The target was the phage gp6-like head-tail connector protein from Pseudomonadota.

Target sequence: MTVIDIDVAMQHLRAECEDKSYVTLVLEAAEDNAMQFLNRFFYADTDSMAAAVLDGSAGGAPMLINPSVRAACLLIAGMLYNSREDAVTGTTVSELPQGSRSLLMPYRVGLGV

Starting minibinder sequence: SLFNLNPKEREAELKILIKEFRKAVKKDLKEGKISKKEAKLMFEFADEVENGKLNKELGREIVKIFRKNPKVSQEVRQLFFDIVIVASQ

In silico complex, binder last:
């Protein structure tokens, strides 16, 4: 269910293997927040992106994940992981970690088409 | 970028992409990287796009082929992706 390999997130967070289901939840929330900030969906590879375009679920500006977006998602995941009360909320874009916003901004699209 | 092409640019780009896609599929078939059945689906998809139809069902079958057959060349995979992006606009 995650675009980023869960094992990458586990390693980034230095999480214990018994926390994997929680880290999955945290990573999914981080990716959702990044997609909301970008106003676009991102995909792990061309196959999954093509499938989403064909299904009509990719929106108007789909993209492949890149190192900046990946880093931003891991920063957001780190914030959520270290502050458990934030993991279950719909965190607004104004609450993103400072570094993650800078990493995402160049890829942000179309508040006005 | 493959996004935000005007209609004339999109039509011209699709013609180029379809021509290159057919070449890449034919090369993979000749090299034994894909089966005759797999190639037929890919040619059918290209024919429909050339006639103005992005066939979602054929497209999904081709993505399934890519996932199950690691021998499909990167060239075929990339050209298919480019066609889907341009044709979906």
């Amino acid at each position: 269910m995650t675009v980023i390999d869960i094992d990458v997130a586990m390693q980034h967070l230095r999480a214990e293997c018994e926390d994997k289901s929680y880290v999955t939840l945290v990573l999914e929330a981080a990716e959702d927040n990044a997609m909301q900030f970008l106003n676009r969906f991102f995909y792990a590879d061309t196959d999954s992106m093509a499938a989403a375009v064909l299904d009509g679920s990719a929106g108007g500006a789909p993209m492949l994940i890149n190192p900046s977006v990946r880093a931003a998602c891991l920063l957001i995941a780190g914030m959520l992981y270290n502050s458990r009360e934030d993991a279950v909320t719909g965190t607004t874009v104004s609450e993103l970690p400072q570094g993650s916003r800078s990493l995402l901004m160049p890829y942000r699209v179309g508040l006005g088409v | 970028s493959l996004f935000n092409l005007n209609p004339k640019e999109r039509e011209a780009e699709l013609k180029i992409l379809i021509k290159e896609f057919r070449k890449a599929v034919k090369k993979d078939l000749k090299e034994g990287k894909i089966s005759k059945k797999e190639a037929k689906l890919m040619f059918e998809f290209a024919d429909e796009v050339e006639n103005g139809k992005l066939n979602k069902e054929l497209g999904r079958e081709i993505v399934k082929i890519f996932r199950k057959n690691p021998k499909v060349s990167q060239e075929v995979r990339q050209l298919f992706f480019d066609i889907v992006i341009v044709a979906s606009q």

All structures and outcomes described here were predicted by computation, and none was measured in an experiment.

## Step 1: positions 54, 77, 84 and 88

The binder received four mutations: L to F at position 54, R to H at 77, V to L at 84 and S to Y at 88. Its loop residue L54 had rested against the target's own L54. On binder helix 4, R77 had formed a salt bridge with target D47, V84 had met target V53 and L54, and S88 had grazed V53.

For this variant, predicted binding deteriorated, and the starting design was kept. No reliable pose emerged, so the loss could not be traced to any one contact.

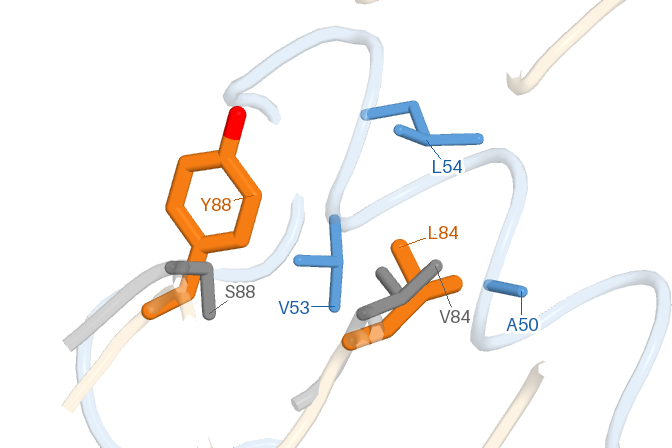
V to L at position 84 and S to Y at 88, overlaid on the earlier pose, with old side chains gray, new ones orange and target A50, V53 and L54 blue. Throughout, dashed lines are the polar contacts of just the one model drawn; the discussion ignores those that don't recur across predictions.

## Step 2: positions 81 and 88

F to Y at position 81 was paired with S to A at 88. Binder F81 had packed against target T46 and M49, while S88 had only brushed target V53.

The pair made the binder a far looser predicted partner, without a dependable pose, and was dropped. Burying a tyrosine hydroxyl beside methionine may have been costly, although the two mutations were not separated.

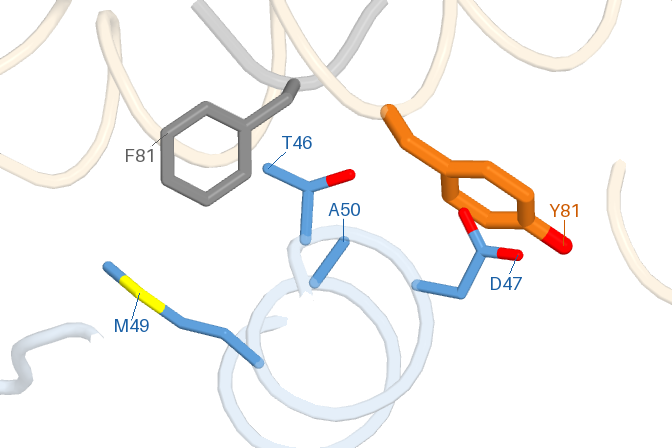
F to Y at position 81, with target T46, D47, M49 and A50.

## Step 3: positions 3, 78, 81 and 84

This step combined F to V at position 3, Q to L at 78, F to Y at 81 and V to F at 84. The binder's F3 had lain against target M49 and P62, and Q78 had skimmed target T46. Binder F81 and V84 had together covered target T46, M49, V53 and L54.

Computed against the starting design, the outcome was strongly negative for binding. The variant could not be placed with confidence, possibly because several packing residues changed shape at once.

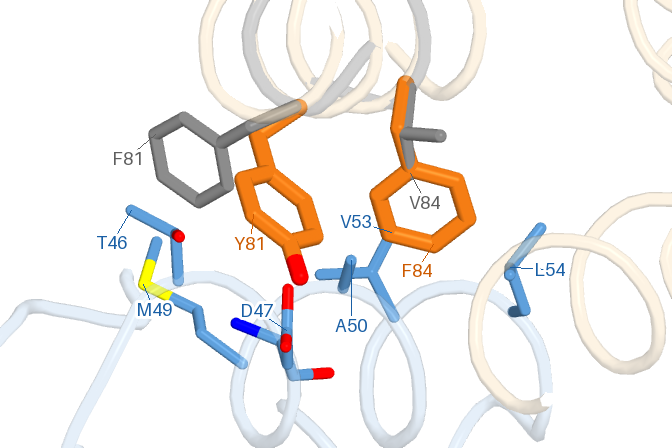
F to Y at position 81 and V to F at 84, overlaid on the earlier pose, with target T46, D47, M49, A50, V53 and L54.

## Step 4: position 63

On binder helix 3, V to N at position 63 replaced a valine that had leaned on target D47.

Predicted binding improved greatly, and this variant became the best design so far. N63 only grazed target A51 and L54, but the pose shifted. Binder R60 exchanged its salt bridge with target D55 for a hydrogen bond to the backbone of target L54, Q78 gained a hydrogen bond to target T46, and F80 settled against target L54. Binder L54 and F66 lost their packing. The benefit probably came from this rearrangement more than from the asparagine's own contacts.

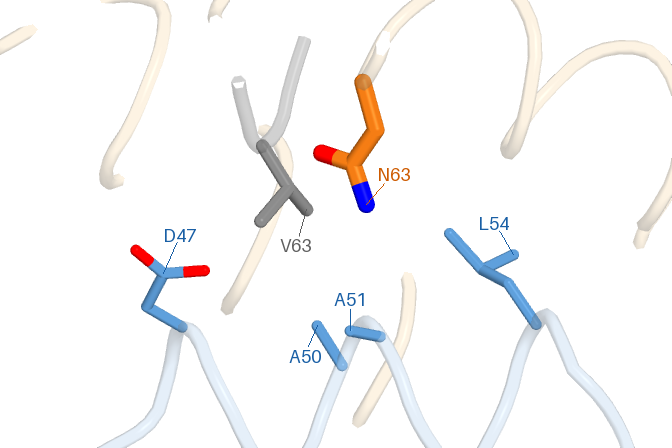
V to N at position 63, with target D47, A50, A51 and L54.

## Step 5: position 80

F to H at position 80 altered the helix 4 ring that now rested on target L54.

For this variant, modelled binding deteriorated sharply, and F80 was retained. The binder took a different pose in which H80 had no stable contact with the target. In this background, the smaller, more polar ring apparently could not maintain the previous arrangement.

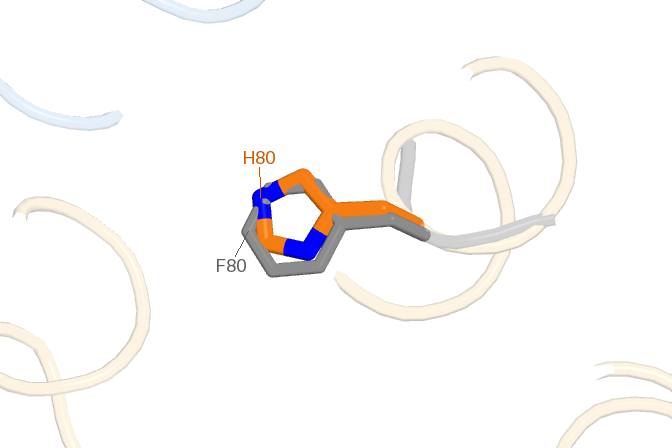
F to H at position 80, with the old binder overlaid on the new pose and no target residue near enough to draw.

## Step 6: position 80

F to R at position 80 put a flexible, charged side chain in place of the same contact with target L54.

With arginine there, the target was predicted to find the binder a much looser partner, and the mutation was discarded. R80 formed a salt bridge with target D32 in a different pose, which presumably did not repay the loss of the earlier fit.

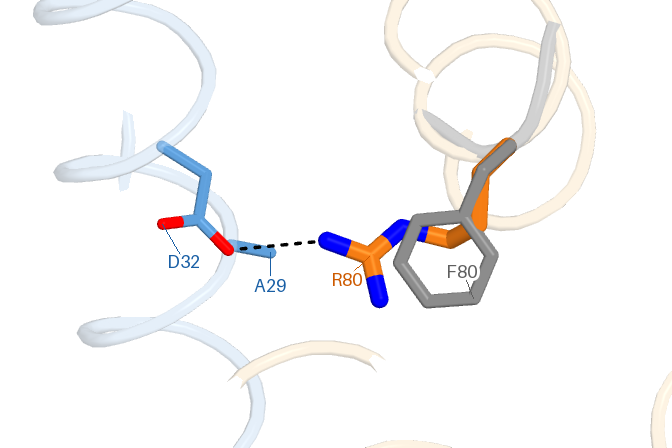
F to R at position 80, with the old binder overlaid on the new pose beside target A29 and D32.

## Step 7: position 84

V to I at position 84 enlarged a binder residue that had nestled among target A50, V53 and L54.

Relative to the best design so far, the computed outcome was strongly negative, and no trustworthy pose was obtained. Isoleucine is only one carbon larger than valine, which suggested that this hydrophobic site had little room to spare.

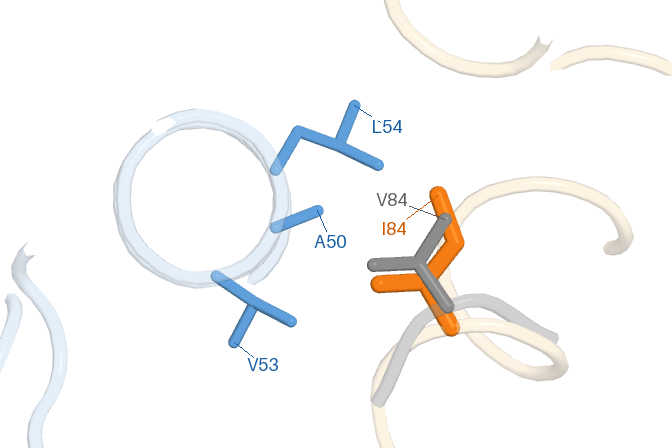
V to I at position 84, with target A50, V53 and L54.

## Step 8: positions 81 and 85

F to V at position 81 was made alongside I to E at 85. Binder F81 had contacted target T46, D47 and A50, and I85 had lain on target T46 and M49.

Expected binding fell steeply, and neither mutation was kept. The pose was unresolved. Reduced hydrophobic bulk, or a new negative charge near target M49 and the acidic D47, could each have contributed.

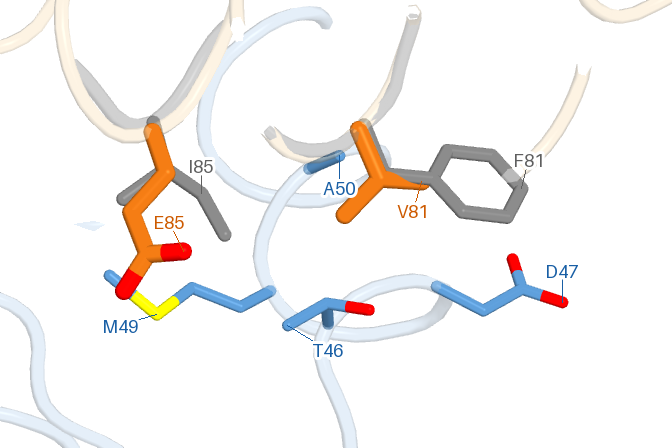
F to V at position 81 and I to E at 85, overlaid on the earlier pose, with target T46, D47, M49 and A50.

## Step 9: positions 3, 59, 60 and 81

The mutations were F to Y at position 3, G to F at 59, R to V at 60 and F to H at 81. Binder F3 had touched target M49, M63 and L64, and F81 had covered target T46, D47 and A50. G59 had brushed target L54, which R60 held through packing and a backbone hydrogen bond.

For this variant, predicted binding deteriorated greatly, and it was set aside without a credible pose. Valine could not have reproduced the arginine's hydrogen bonding, but any of the four mutations might have mattered.

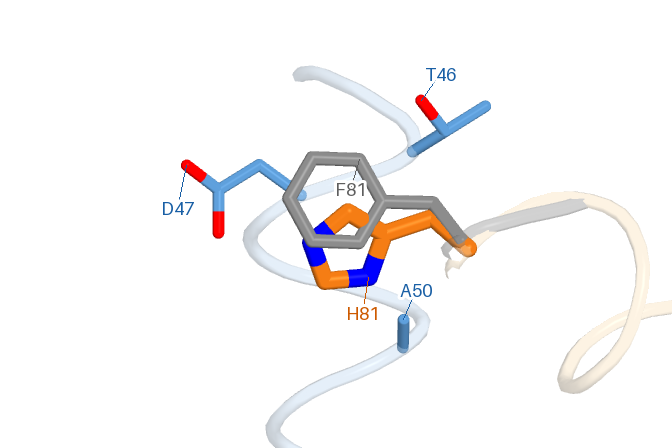
F to H at position 81, overlaid on the earlier pose, with target T46, D47 and A50.

## Step 10: positions 80 and 81

F to H at position 80 was combined with F to L at 81. The first ring had rested on target L54, and the second on target T46, D47 and A50.

Together they made the binder a tighter predicted partner, and both were carried forward. In a shifted pose, L81 packed against target T46, M49 and A50, while H80 skimmed target A50 and L54. Binder N63 gained a hydrogen bond to the backbone of target D47 and contact with A51, and F66 returned to D47. Binder F3, Q78 and V84 lost their respective interactions with target M49, T46 and A50.

Only L81 distinguished this variant from that of step 5, so leucine was favored when H80 was present, perhaps because it fitted the target helix better than a rigid ring.

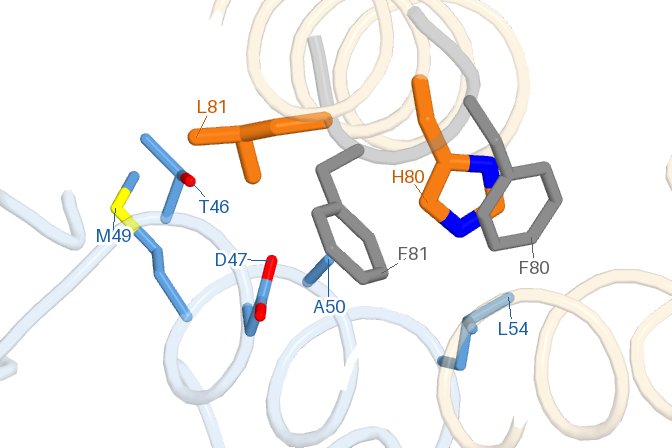
F to L at position 81 and F to H at 80, with target T46, D47, M49, A50 and L54.

## Step 11: positions 63, 66, 74 and 85

This step introduced N to V at position 63, F to Q at 66, Q to K at 74 and I to V at 85. Binder N63 had engaged target A51 and the D47 backbone, and F66 had leaned on D47. Q74 had hydrogen-bonded to target T46, and I85 had grazed target M49 and V53.

The computed outcome was positive for binding, and the variant became the best design so far. Q66 hydrogen-bonded to target D47, whereas V63 and V85 made only light contacts and K74 no lasting one. Binder F3, R67 and L81 gained packing against target A61, D47 and L64, respectively. An amide plausibly suited the aspartate better than a phenyl ring had, although its contribution was not isolated.

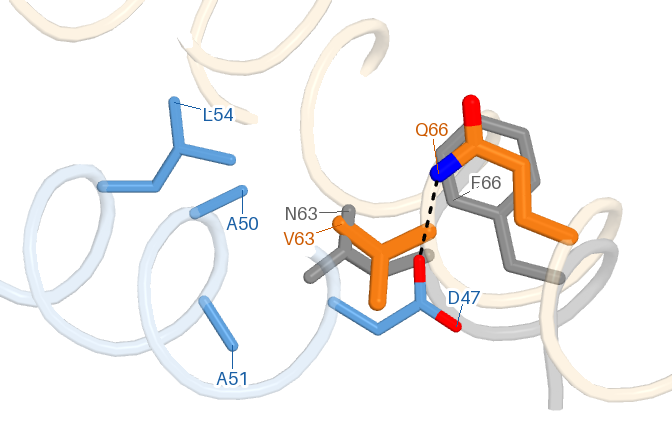
N to V at position 63 and F to Q at 66, with target D47, A50, A51 and L54.

## Step 12: position 81

L to Y at position 81 replaced the leucine lying against target T46, M49, A50 and L64.

Modelled binding weakened, and leucine stayed. Y81 kept only target M49 and A50, and binder F3 lost target A61, although V63 gained target A51. The long, polar-tipped ring seemed a poorer match for this largely nonpolar patch.

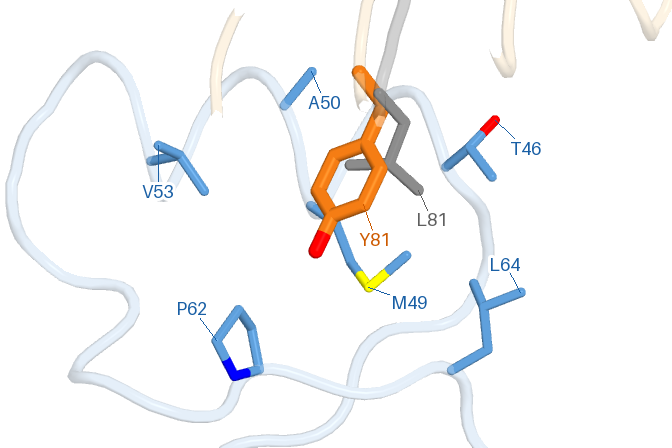
L to Y at position 81, with target T46, M49, A50, V53, P62 and L64.

## Step 13: positions 56 and 59

Binder helix 3 received K to W at position 56 and G to I at 59. K56 had packed against target L54, which G59 had just reached.

For this pair, predicted binding deteriorated severely, and both were rejected. No reliable pose remained to explain the loss, but the added bulk may have crowded target L54.

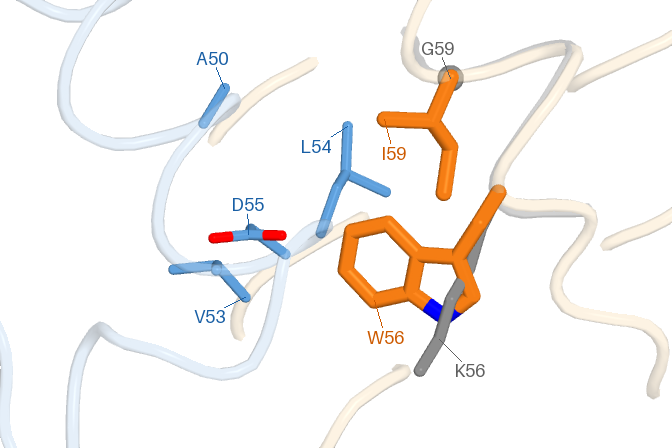
K to W at position 56 and G to I at 59, overlaid on the earlier pose, with target A50, V53, L54 and D55.

## Step 14: position 81

L to A at position 81 shortened the side chain that had spanned target T46, M49, A50 and L64.

With alanine, the binder was expected to be a looser partner, so leucine was again kept. A81 reached only target T46, suggesting that a methyl group was too small to cover the patch.

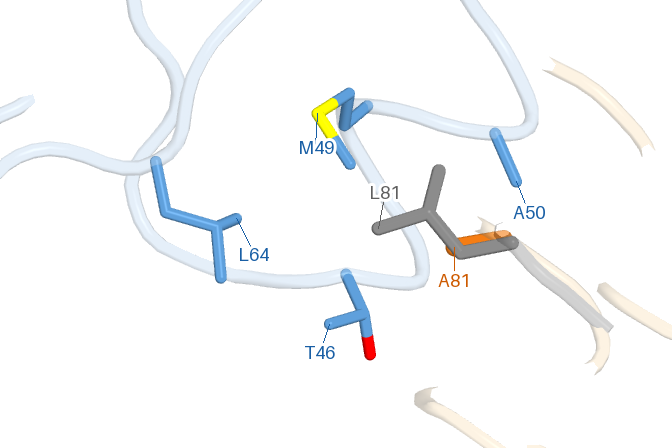
L to A at position 81, with target T46, M49, A50 and L64.

## Step 15: position 85

V to F at position 85 enlarged a binder residue that had lightly touched target M49 and V53.

Against the best design so far, the computed outcome was roughly flat, and valine remained. F85 reached target P62, but binder F3 lost that same contact and L81 lost target L64. The gain and the losses may have cancelled.

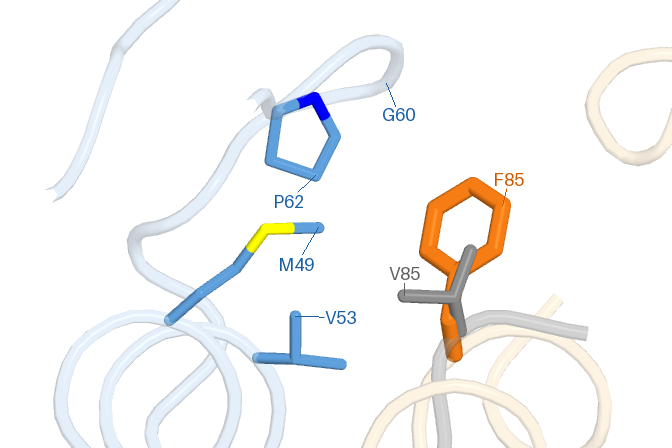
V to F at position 85, with target M49, V53, G60 and P62.

## Step 16: position 77

R to N at position 77 exchanged the arginine that had formed a salt bridge with target D47.

Predicted binding held about steady, and the mutation was not adopted. N77 merely brushed target T46, and binder Q66 lost its hydrogen bond to D47, while V63 closed against target D47, A50 and A51. Either that packing compensated or, possibly, the polar contacts had contributed little.

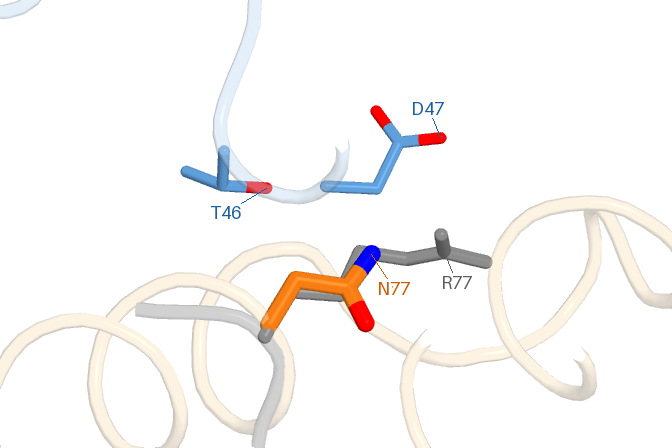
R to N at position 77, with target T46 and D47.

## Step 17: position 66

Q to N at position 66 shortened the amide side chain that had hydrogen-bonded to target D47.

For this variant, modelled binding persisted essentially unchanged, and glutamine was retained. N66 preserved the hydrogen bond, and binder V63 gained packing against target A51. Either amide could apparently reach the aspartate.

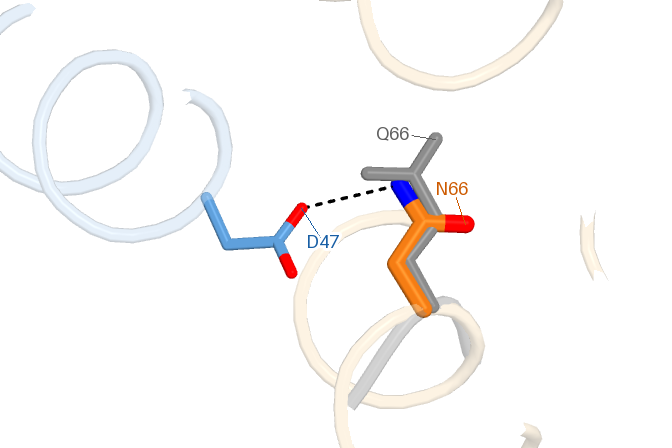
Q to N at position 66, with target D47.

## The resulting design and the target's preferences

The best design overall came from step 11. It ranked far above the start and had a confidently predicted interface. It carried F to Q at position 66, Q to K at 74, F to H at 80, F to L at 81 and I to V at 85, while position 63 had returned to valine.

Final sequence: SLFNLNPKEREAELKILIKEFRKAVKKDLKEGKISKKEAKLMFEFADEVENGKLNKELGREIVKIQRKNPKVSKEVRQLHLDIVVVASQ

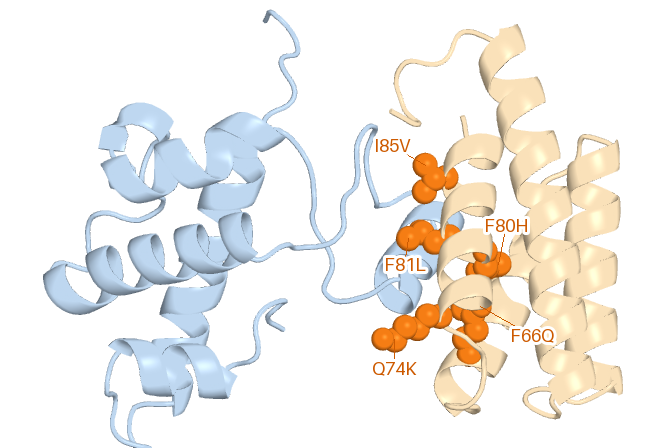
The final complex, with the target pale blue, the binder pale orange and the side chains that differ from the start as orange spheres.

The predictions favored closely sized aliphatic side chains against the target helix running from T46 to D55. At binder position 81, leucine covered target T46, M49, A50 and L64 and outperformed both tyrosine and alanine. At position 84, valine suited target V53 and L54, and even isoleucine was heavily penalized. Binder L54, K56 and R60 also gathered around target L54, with R60 hydrogen-bonding to its backbone, while the F3 ring lay on target A61 and P62. These four residues were never mutated alone, so their individual requirements remained uncertain.

Around target D47, the favored design presented polar or basic residues: Q66, R67 and R77. This region appeared more forgiving, since asparagine served about equally well at 66 or 77. The predictions argued against extra bulk at 84, against large hydrophobic residues at 56 and 59 together, and against histidine or arginine at 80 while F81 remained. Histidine at 80 was accepted beside L81, so these neighboring positions were best chosen as a pair.